Refining a minibinder against a bacterial thioredoxin family protein

Our target was a thioredoxin family protein from Gammaproteobacteria, possibly one domain of a larger chain. The site combined a short loop and the helix following it with a second loop and the start of a later helix.

Target sequence: MRIVEHLGQIEQTITEHRIVLLYVQAPNCGVCRVFLERVQGMEADFDDVQFIQANIADVPNIAGRFHVLTAPAVLVFLSGKEIYRGARYLKLDEIKEVLQDCQGV

The starting binder, 70 residues long: SNLSPEQVAILIEDRIEAQGTYGDRVLEKLVDYMERELPGALAFLRKILRMVQNGASDEEILREFDRALQ

A model of the two together, with the target as the first chain:
Amino acid sequence: MRIVEHLGQIEQTITEHRIVLLYVQAPNCGVCRVFLERVQGMEADFDDVQFIQANIADVPNIAGRFHVLTAPAVLVFLSGKEIYRGARYLKLDEIKEVLQDCQGV
Amino acid sequence: SNLSPEQVAILIEDRIEAQGTYGDRVLEKLVDYMERELPGALAFLRKILRMVQNGASDEEILREFDRALQ
Repeated sequence: MRIVEHLGQIEQTITEHRIVLLYVQAPNCGVCRVFLERVQGMEADFDDVQFIQANIADVPNIAGRFHVLTAPAVLVFLSGKEIYRGARYLKLDEIKEVLQDCQGV
Repeated sequence: SNLSPEQVAILIEDRIEAQGTYGDRVLEKLVDYMERELPGALAFLRKILRMVQNGASDEEILREFDRALQ
């Protein structure tokens, strides 16, 4: 899963790709490591989705830009528009359903 | 007065992090458990929190999660 270190990279990705999953994590977050592995496990099943990850420590203005209040967070963008978010205890089946729905449009 | 299952899970995470003695499998089982959204989760998670607070071993905690996830 591609690591982004600047807000501009995130904005460019959202603009350039039809379906984007943004995974936001934070330092000192044990469940972030667990969920990262599980979200990465989806990547091979969704080859038309651009998966990117960012750490708040590396991209400090991401929380303000996307209103991310707790980590980990998943945001899904379709044609540049945020259509889904989940935070902390992520619902993997829900995320898969959202990505599948995006593929069907 | 009552915490949600998610709020108790966060307390468990904070205690595990502060103690630094638990392996990743405890967090993995906590995540697996939370995803199931089982009835009675609050009481079970409070039991887990007390076990962590009292210094229960990884094996003891994993056994409780395994029993609950059956």

The structures and binding outcomes were all computed, and none was tested by experiment.

At the start, the binder's Glu6, Ala9, Glu13 and Met34 gathered around the target's Tyr89, while its Leu27, Glu28 and Val31 lay along the target helix bearing Gly30, Val34 and Phe35. Acidic binder residues paired with the target's Arg33, Arg38, Arg88 and Lys91. Each design was made from, and compared with, the best design so far.

Design 1. Carrying Glu13 to Ile and Leu27 to Tyr, the binder was predicted to attach more firmly. In the first helix, Glu13 had met the target's Val31, Arg88 and Tyr89, whereas isoleucine only grazed that valine. However, the binder's Asp14 took over the salt bridge to Arg88, and its Ile10 settled against Tyr89. In the second helix, Tyr27 kept leucine's contact with the target's Gly30 and also reached the target's Val31. Broader nonpolar contact may have helped, though neither mutation could be credited alone. Both were kept.

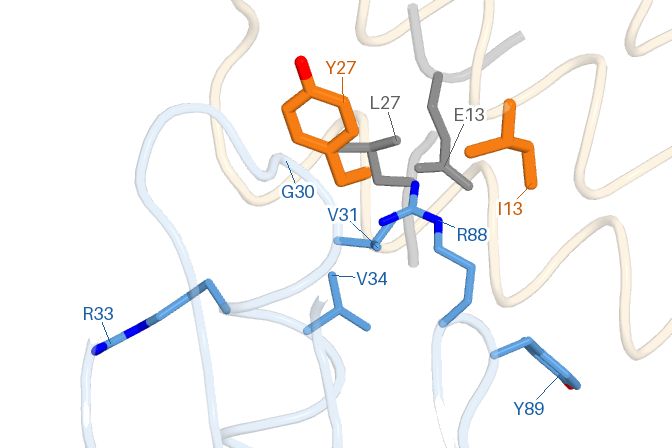
Glu13 to Ile and Leu27 to Tyr near the target's Gly30, Val31, Arg88 and Tyr89, with old side chains gray, new ones orange and target residues blue. These views use one predicted model apiece and draw its polar contacts as dashes; the discussion ignores those that don't recur across predictions.

Design 2. Where Asp14 to Tyr and Glu17 to Thr were made, predicted affinity fell sharply, and the complex could not be modelled reliably. Both first-helix acids had formed salt bridges with the target's Arg88, and Glu17 had also hydrogen-bonded to the backbone of the target's Gly30 and Val31. Two neutral replacements probably left the arginine without a partner. We dropped them.

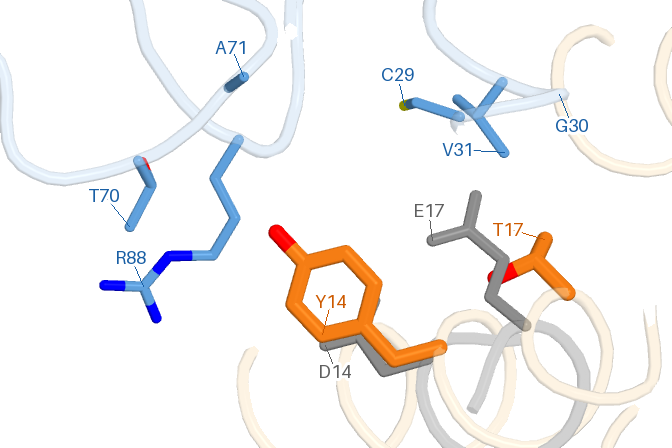
Asp14 to Tyr and Glu17 to Thr beside the target's Gly30, Val31 and Arg88.

Design 3. We evaluated Met34 to Leu, which hurt predicted binding. This second-helix methionine had rested against the target's Tyr89, and with leucine the binder's placement became uncertain. Both are hydrophobic, so the longer, flexible, unbranched chain may simply have fitted the ring better. Methionine stayed.

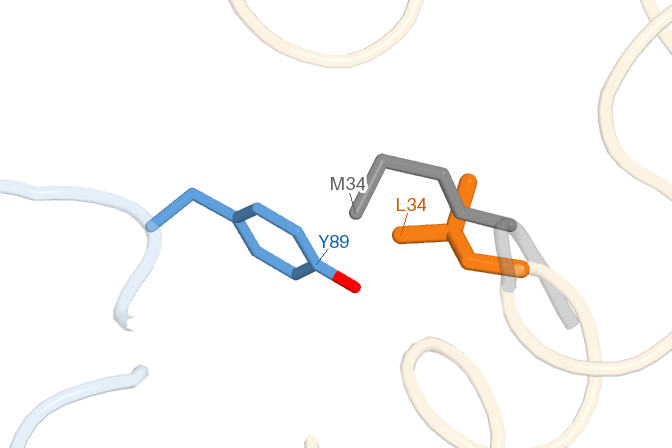
Met34 to Leu, superimposed on the earlier complex, beside the target's Tyr89.

Design 4. With Tyr27 to Val and Met34 to Phe, the binder was expected to hold far less firmly, and no dependable binding position emerged. Valine was perhaps too short to cover the target's Gly30 and Val31 as tyrosine had, and phenylalanine too rigid to replace methionine against Tyr89. Neither was retained.

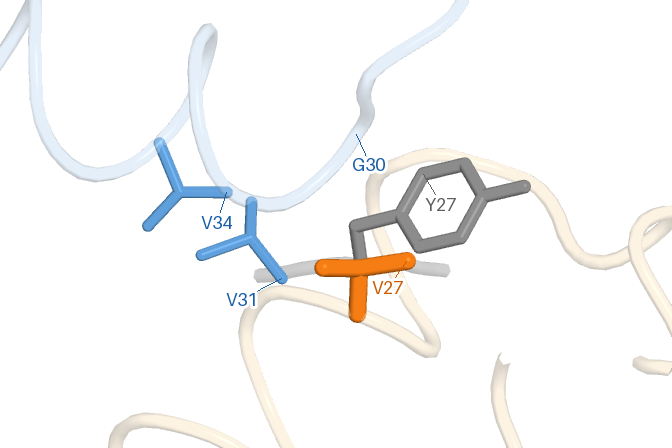
Tyr27 to Val near the target's Gly30, Val31 and Val34.

Design 5. Where Gly23 to Ser and Leu42 to Pro were introduced, predicted affinity climbed steeply. Neither the loop position 23 nor the third-helix position 42 had a lasting target contact, before or after. Elsewhere, the binder's Ala9, Ile10 and Ile13 gained packing against the target's Tyr89, Arg88 and Val31, respectively, while its Glu35 let go of Tyr89. Serine and proline both restrict the backbone more than the residues they replaced, so the binder's shape may have adjusted, but the contacts did not establish a cause. This became the best design so far.

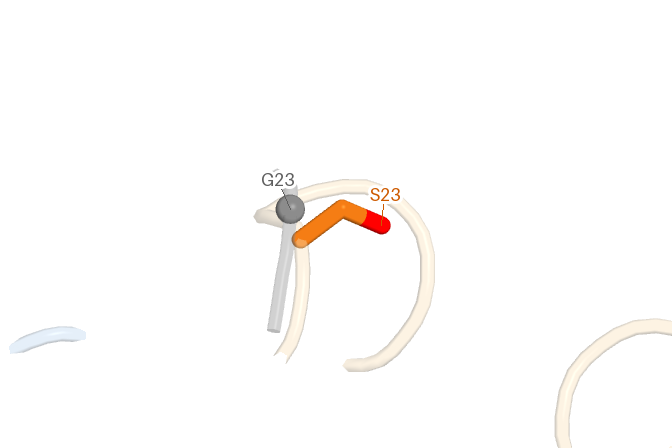
Gly23 to Ser, with the old binder superimposed on the new complex and no target residue close enough to draw.

Design 6. Next came Ile13 to Lys and Glu37 to Gln, which badly hurt predicted binding and left the complex unresolved. The binder's Ile13 had been nestled against the target's Val31 and Tyr89, and lysine would bring a positive charge there, close to Arg88. That plausibly outweighed any relief from neutralizing the binder's loop residue Glu37, which sat near the target's Asp93. Both were discarded.

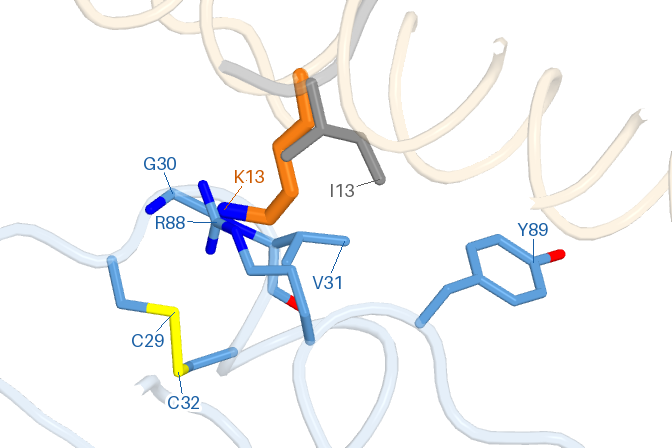
Ile13 to Lys, superimposed on the earlier complex, near the target's Val31, Arg88 and Tyr89.

Design 7. Carrying Asp24 to Ser and Val31 to Ser, the binder was predicted to attach much more weakly, with no trustworthy placement. In its second helix, Asp24 had paired with the target's Arg33, and Val31 had pressed against the target's Val34 and Phe35. Small, polar serines could presumably replace neither the charge nor the hydrophobic surface. We set them aside.

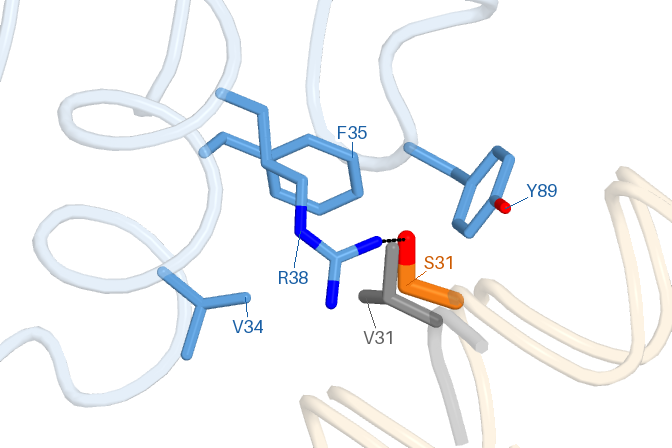
The binder's Val31 to Ser facing the target's Val34, Phe35, Arg38 and Tyr89.

Design 8. Where Glu28 to Val was made, modelled affinity rose. The second-helix glutamate had touched the target's Val34 but also lay near the target's negatively charged Glu37. Valine preserved the packing without that repulsion, a likely reason for the gain, even though the binder's Glu17 lost its contacts with the target's Cys29 and Gly30. Val28 was carried forward.

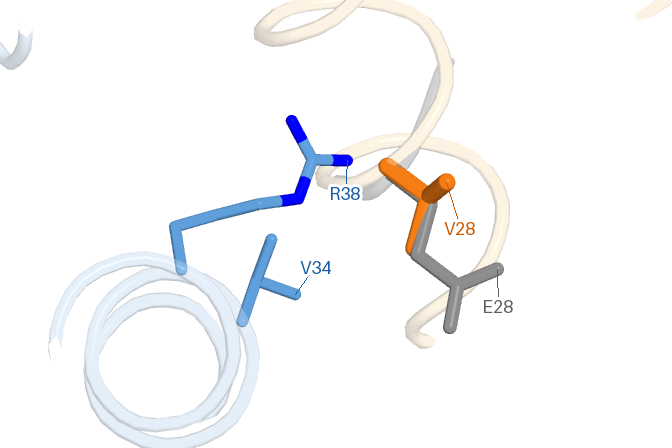
Glu28 to Val beside the target's Val34 and Arg38.

Design 9. We evaluated Asp58 to Glu, which neither helped nor hurt predicted binding appreciably. Neither acid engaged the target from this fourth-helix position, and the charge was unchanged. Aspartate remained.

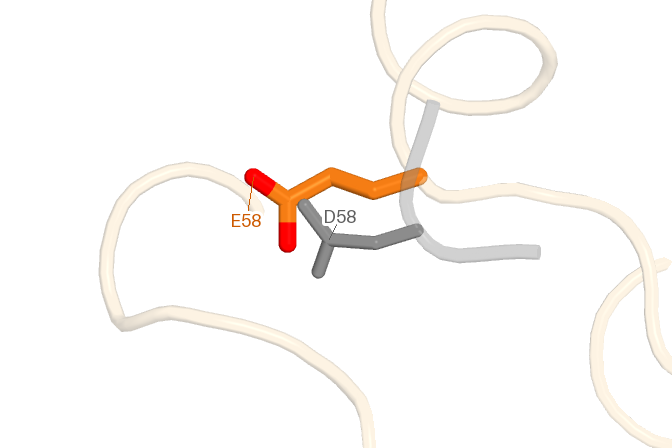
Asp58 to Glu, with no target residue near enough to show.

Design 10. With Val31 to Asn and Glu35 to Arg, the binder was expected to attach far less firmly, and it could not be positioned with confidence. Its Val31 had lain against the target's Val34, Phe35 and Arg38, a largely nonpolar seat that asparagine probably suited poorly. Its Glu35, one turn further along, had been near the target's Asp93, but arginine there might also repel the target's Arg38. Neither was kept.

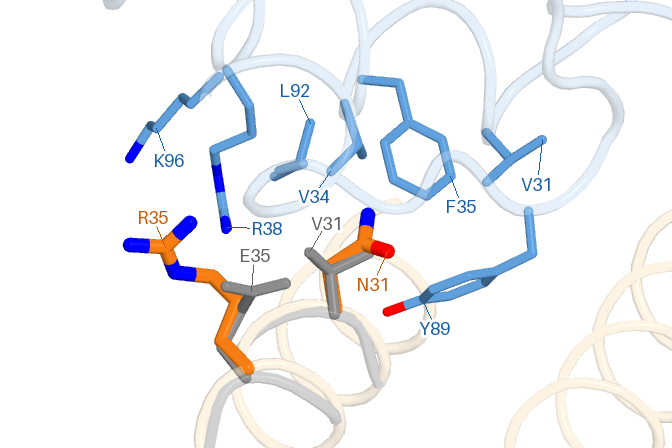
The binder's Val31 to Asn and Glu35 to Arg, superimposed on the earlier complex, near the target's Val34, Phe35 and Arg38.

Design 11. Where Asp32 to Pro and Glu35 to Asp were made, computed affinity plunged, and the binding arrangement was unclear. Proline removed Asp32's salt bridge to the target's Arg38 and, lacking a backbone amide hydrogen, probably disrupted the second helix. The shorter acid at 35, near the target's Asp93, may also have contributed. We dropped both.

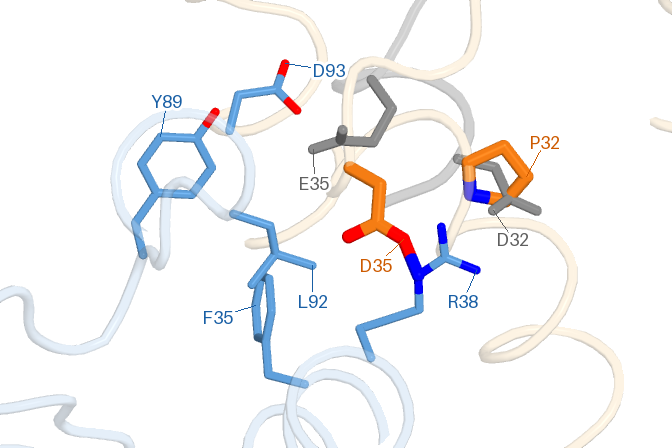
Asp32 to Pro and Glu35 to Asp near the target's Phe35, Arg38 and Asp93.

Design 12. We then evaluated Glu17 to Gln and Met34 to Tyr, which greatly hurt predicted binding and gave no reliable complex. Glutamine lacked the charge for Glu17's salt bridge to the target's Arg88, and tyrosine put a stiff ring where methionine had met the target's Tyr89. Either could have been responsible, and both were discarded.

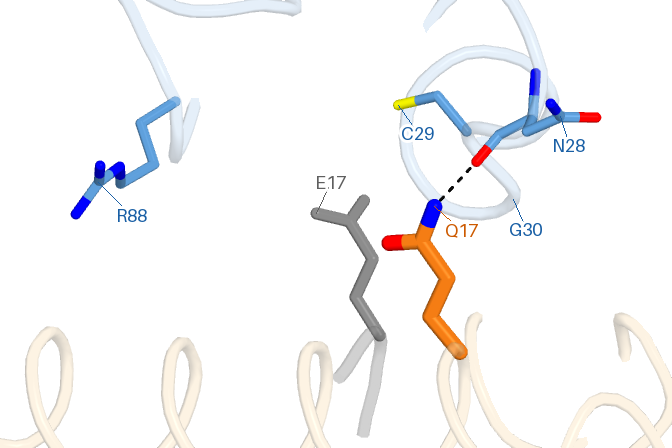
Glu17 to Gln near the target's Cys29, Gly30 and Arg88.

Design 13. Carrying Arg15 to Gln, the binder was predicted to attach with about equal firmness. Although in the first helix, neither side chain made sustained contact with the target, which probably explained the tolerance. Arginine stayed.

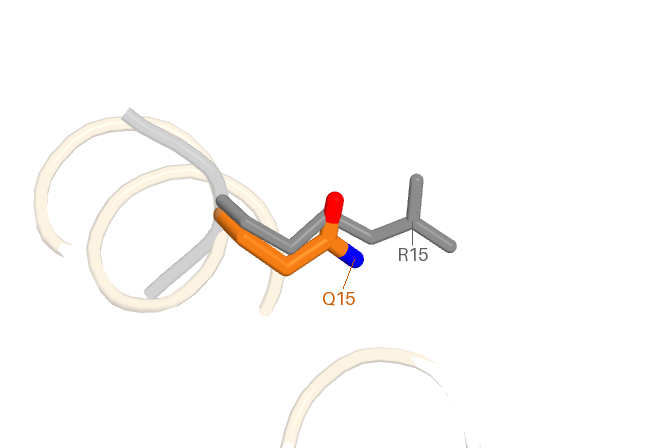
Arg15 to Gln, with no target residue close enough to draw.

Design 14. Where the binder's Val31 to Met and Glu37 to Pro were made, predicted affinity dropped steeply. Methionine touched the same target residues as valine had, Val34, Phe35 and Arg38, and proline removed a like charge near the target's Asp93. The contacts therefore did not explain the loss, though crowding or an altered loop was possible. Neither mutation was retained.

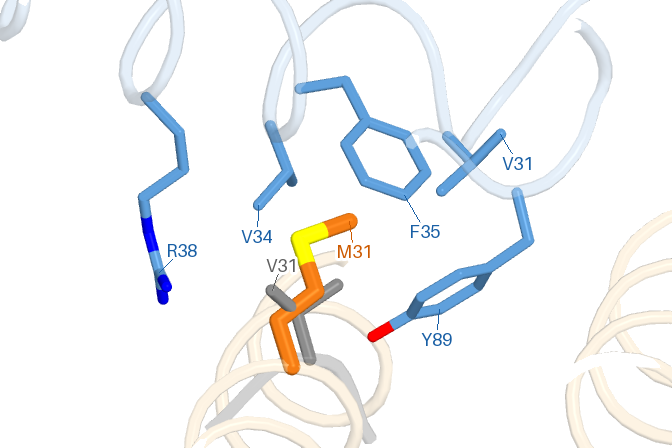
The binder's Val31 to Met against the target's Val34, Phe35 and Arg38.

Design 15. We evaluated Ile10 to Phe and Leu30 to Ile, which severely hurt predicted binding. Phe10 kept isoleucine's contacts with the target's Arg88 and Tyr89 and added the target's Val31, while position 30, in the second helix, lost its faint touch on Tyr89. The binder's Glu6 and Ala9 also lost packing against the target's Lys91 and Tyr89, respectively, so the bulky ring may have displaced the first helix. We set both aside.

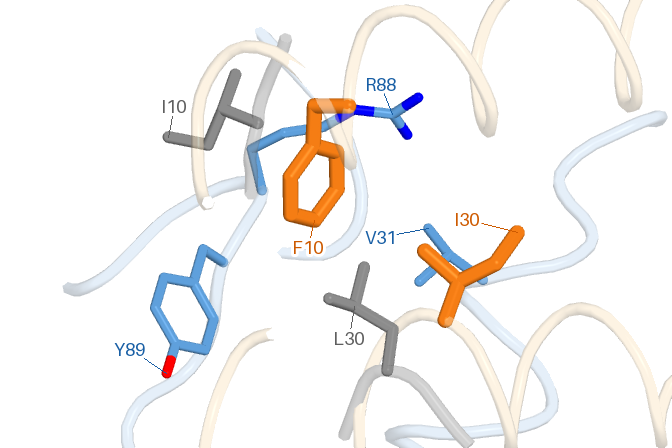
Ile10 to Phe and Leu30 to Ile near the target's Val31, Arg88 and Tyr89.

Design 16. With Val28 to Leu and Glu35 to Asp, the binder was expected to hold less firmly. Leucine still met the target's Val34, and Asp35 exchanged glutamate's proximity to the target's Asp93 for a salt bridge with Arg38. These favorable-looking contacts left the decline unexplained, and the pair was dropped.

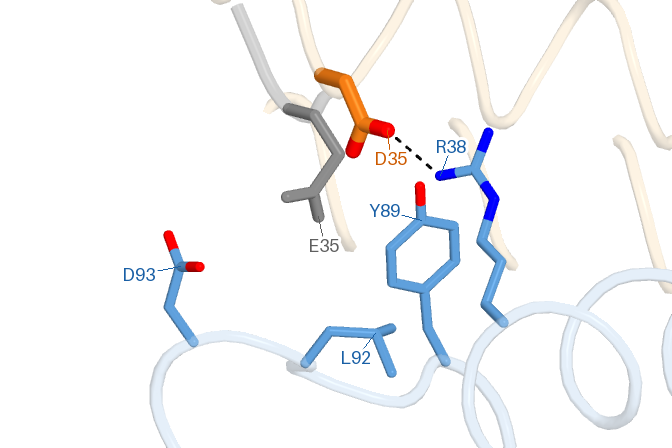
Glu35 to Asp near the target's Arg38, Tyr89 and Asp93.

Design 17. Where Thr21 to Asn and Asp24 to Tyr were made, predicted affinity climbed. The loop position 21 stayed clear of the target. Tyr24 gave up aspartate's salt bridge to the target's Arg33, but spread across the target's Arg33, Val34 and Glu37 and hydrogen-bonded to that glutamate. The binder's Tyr22 also came to rest on the target's Asn28, Cys29 and Gly30. The wider interface probably helped, although the mutations were not tested separately. Both were kept.

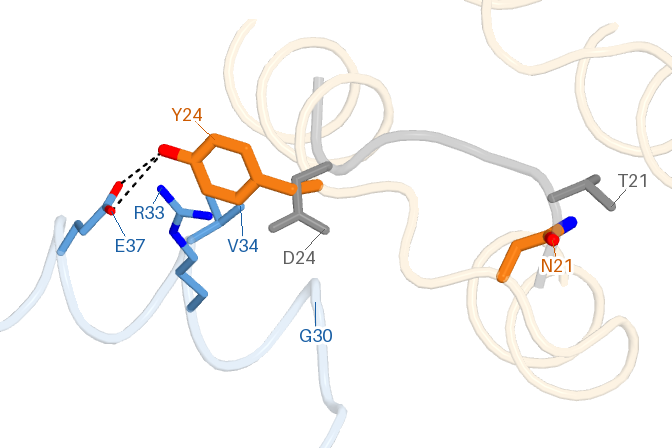
Thr21 to Asn and Asp24 to Tyr, with the target's Gly30, Arg33, Val34 and Glu37.

That design was the best overall, with a confidently modelled interface and far better predicted binding than the start. It carried Glu13 to Ile, Thr21 to Asn, Gly23 to Ser, Asp24 to Tyr, Leu27 to Tyr, Glu28 to Val and Leu42 to Pro.

Final sequence: SNLSPEQVAILIIDRIEAQGNYSYRVYVKLVDYMERELPGAPAFLRKILRMVQNGASDEEILREFDRALQ

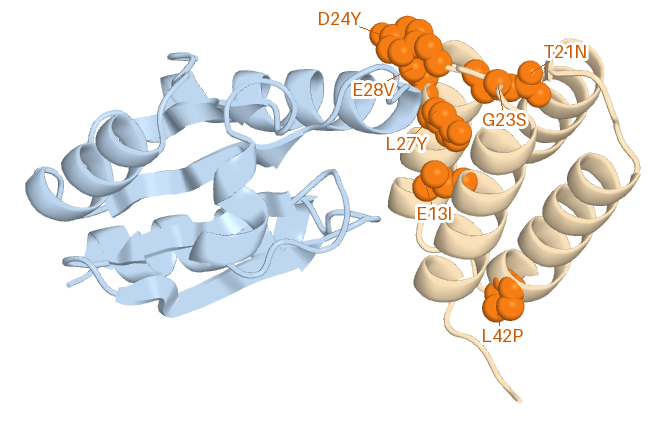
The whole final complex, with the target pale blue, the binder pale orange and side chains that differ from the start as orange spheres.

So what did this target want? The predictions favored nonpolar cover for its Gly30, Val31, Val34 and Phe35, supplied by the binder's Ile13, Tyr27, Val28 and Val31 and extended by tyrosines at 22 and 24. Around the target's Tyr89, they favored Ala9, Ile10 and a flexible Met34. They also favored acids at binder positions 14 and 17 for the target's Arg88, and at 32 and 35 for its Arg38. Away from the interface, the pairing of Ser23 and Pro42 was worth keeping.

The predictions argued against an acid at binder position 28 and leucine at 34. Less certainly, because these came in pairs, they disfavored rings at 10 or 34, lysine at 13, a short side chain at 27, polar or longer residues at 31, proline within the second helix, and removal of the acids facing the target's Arg88.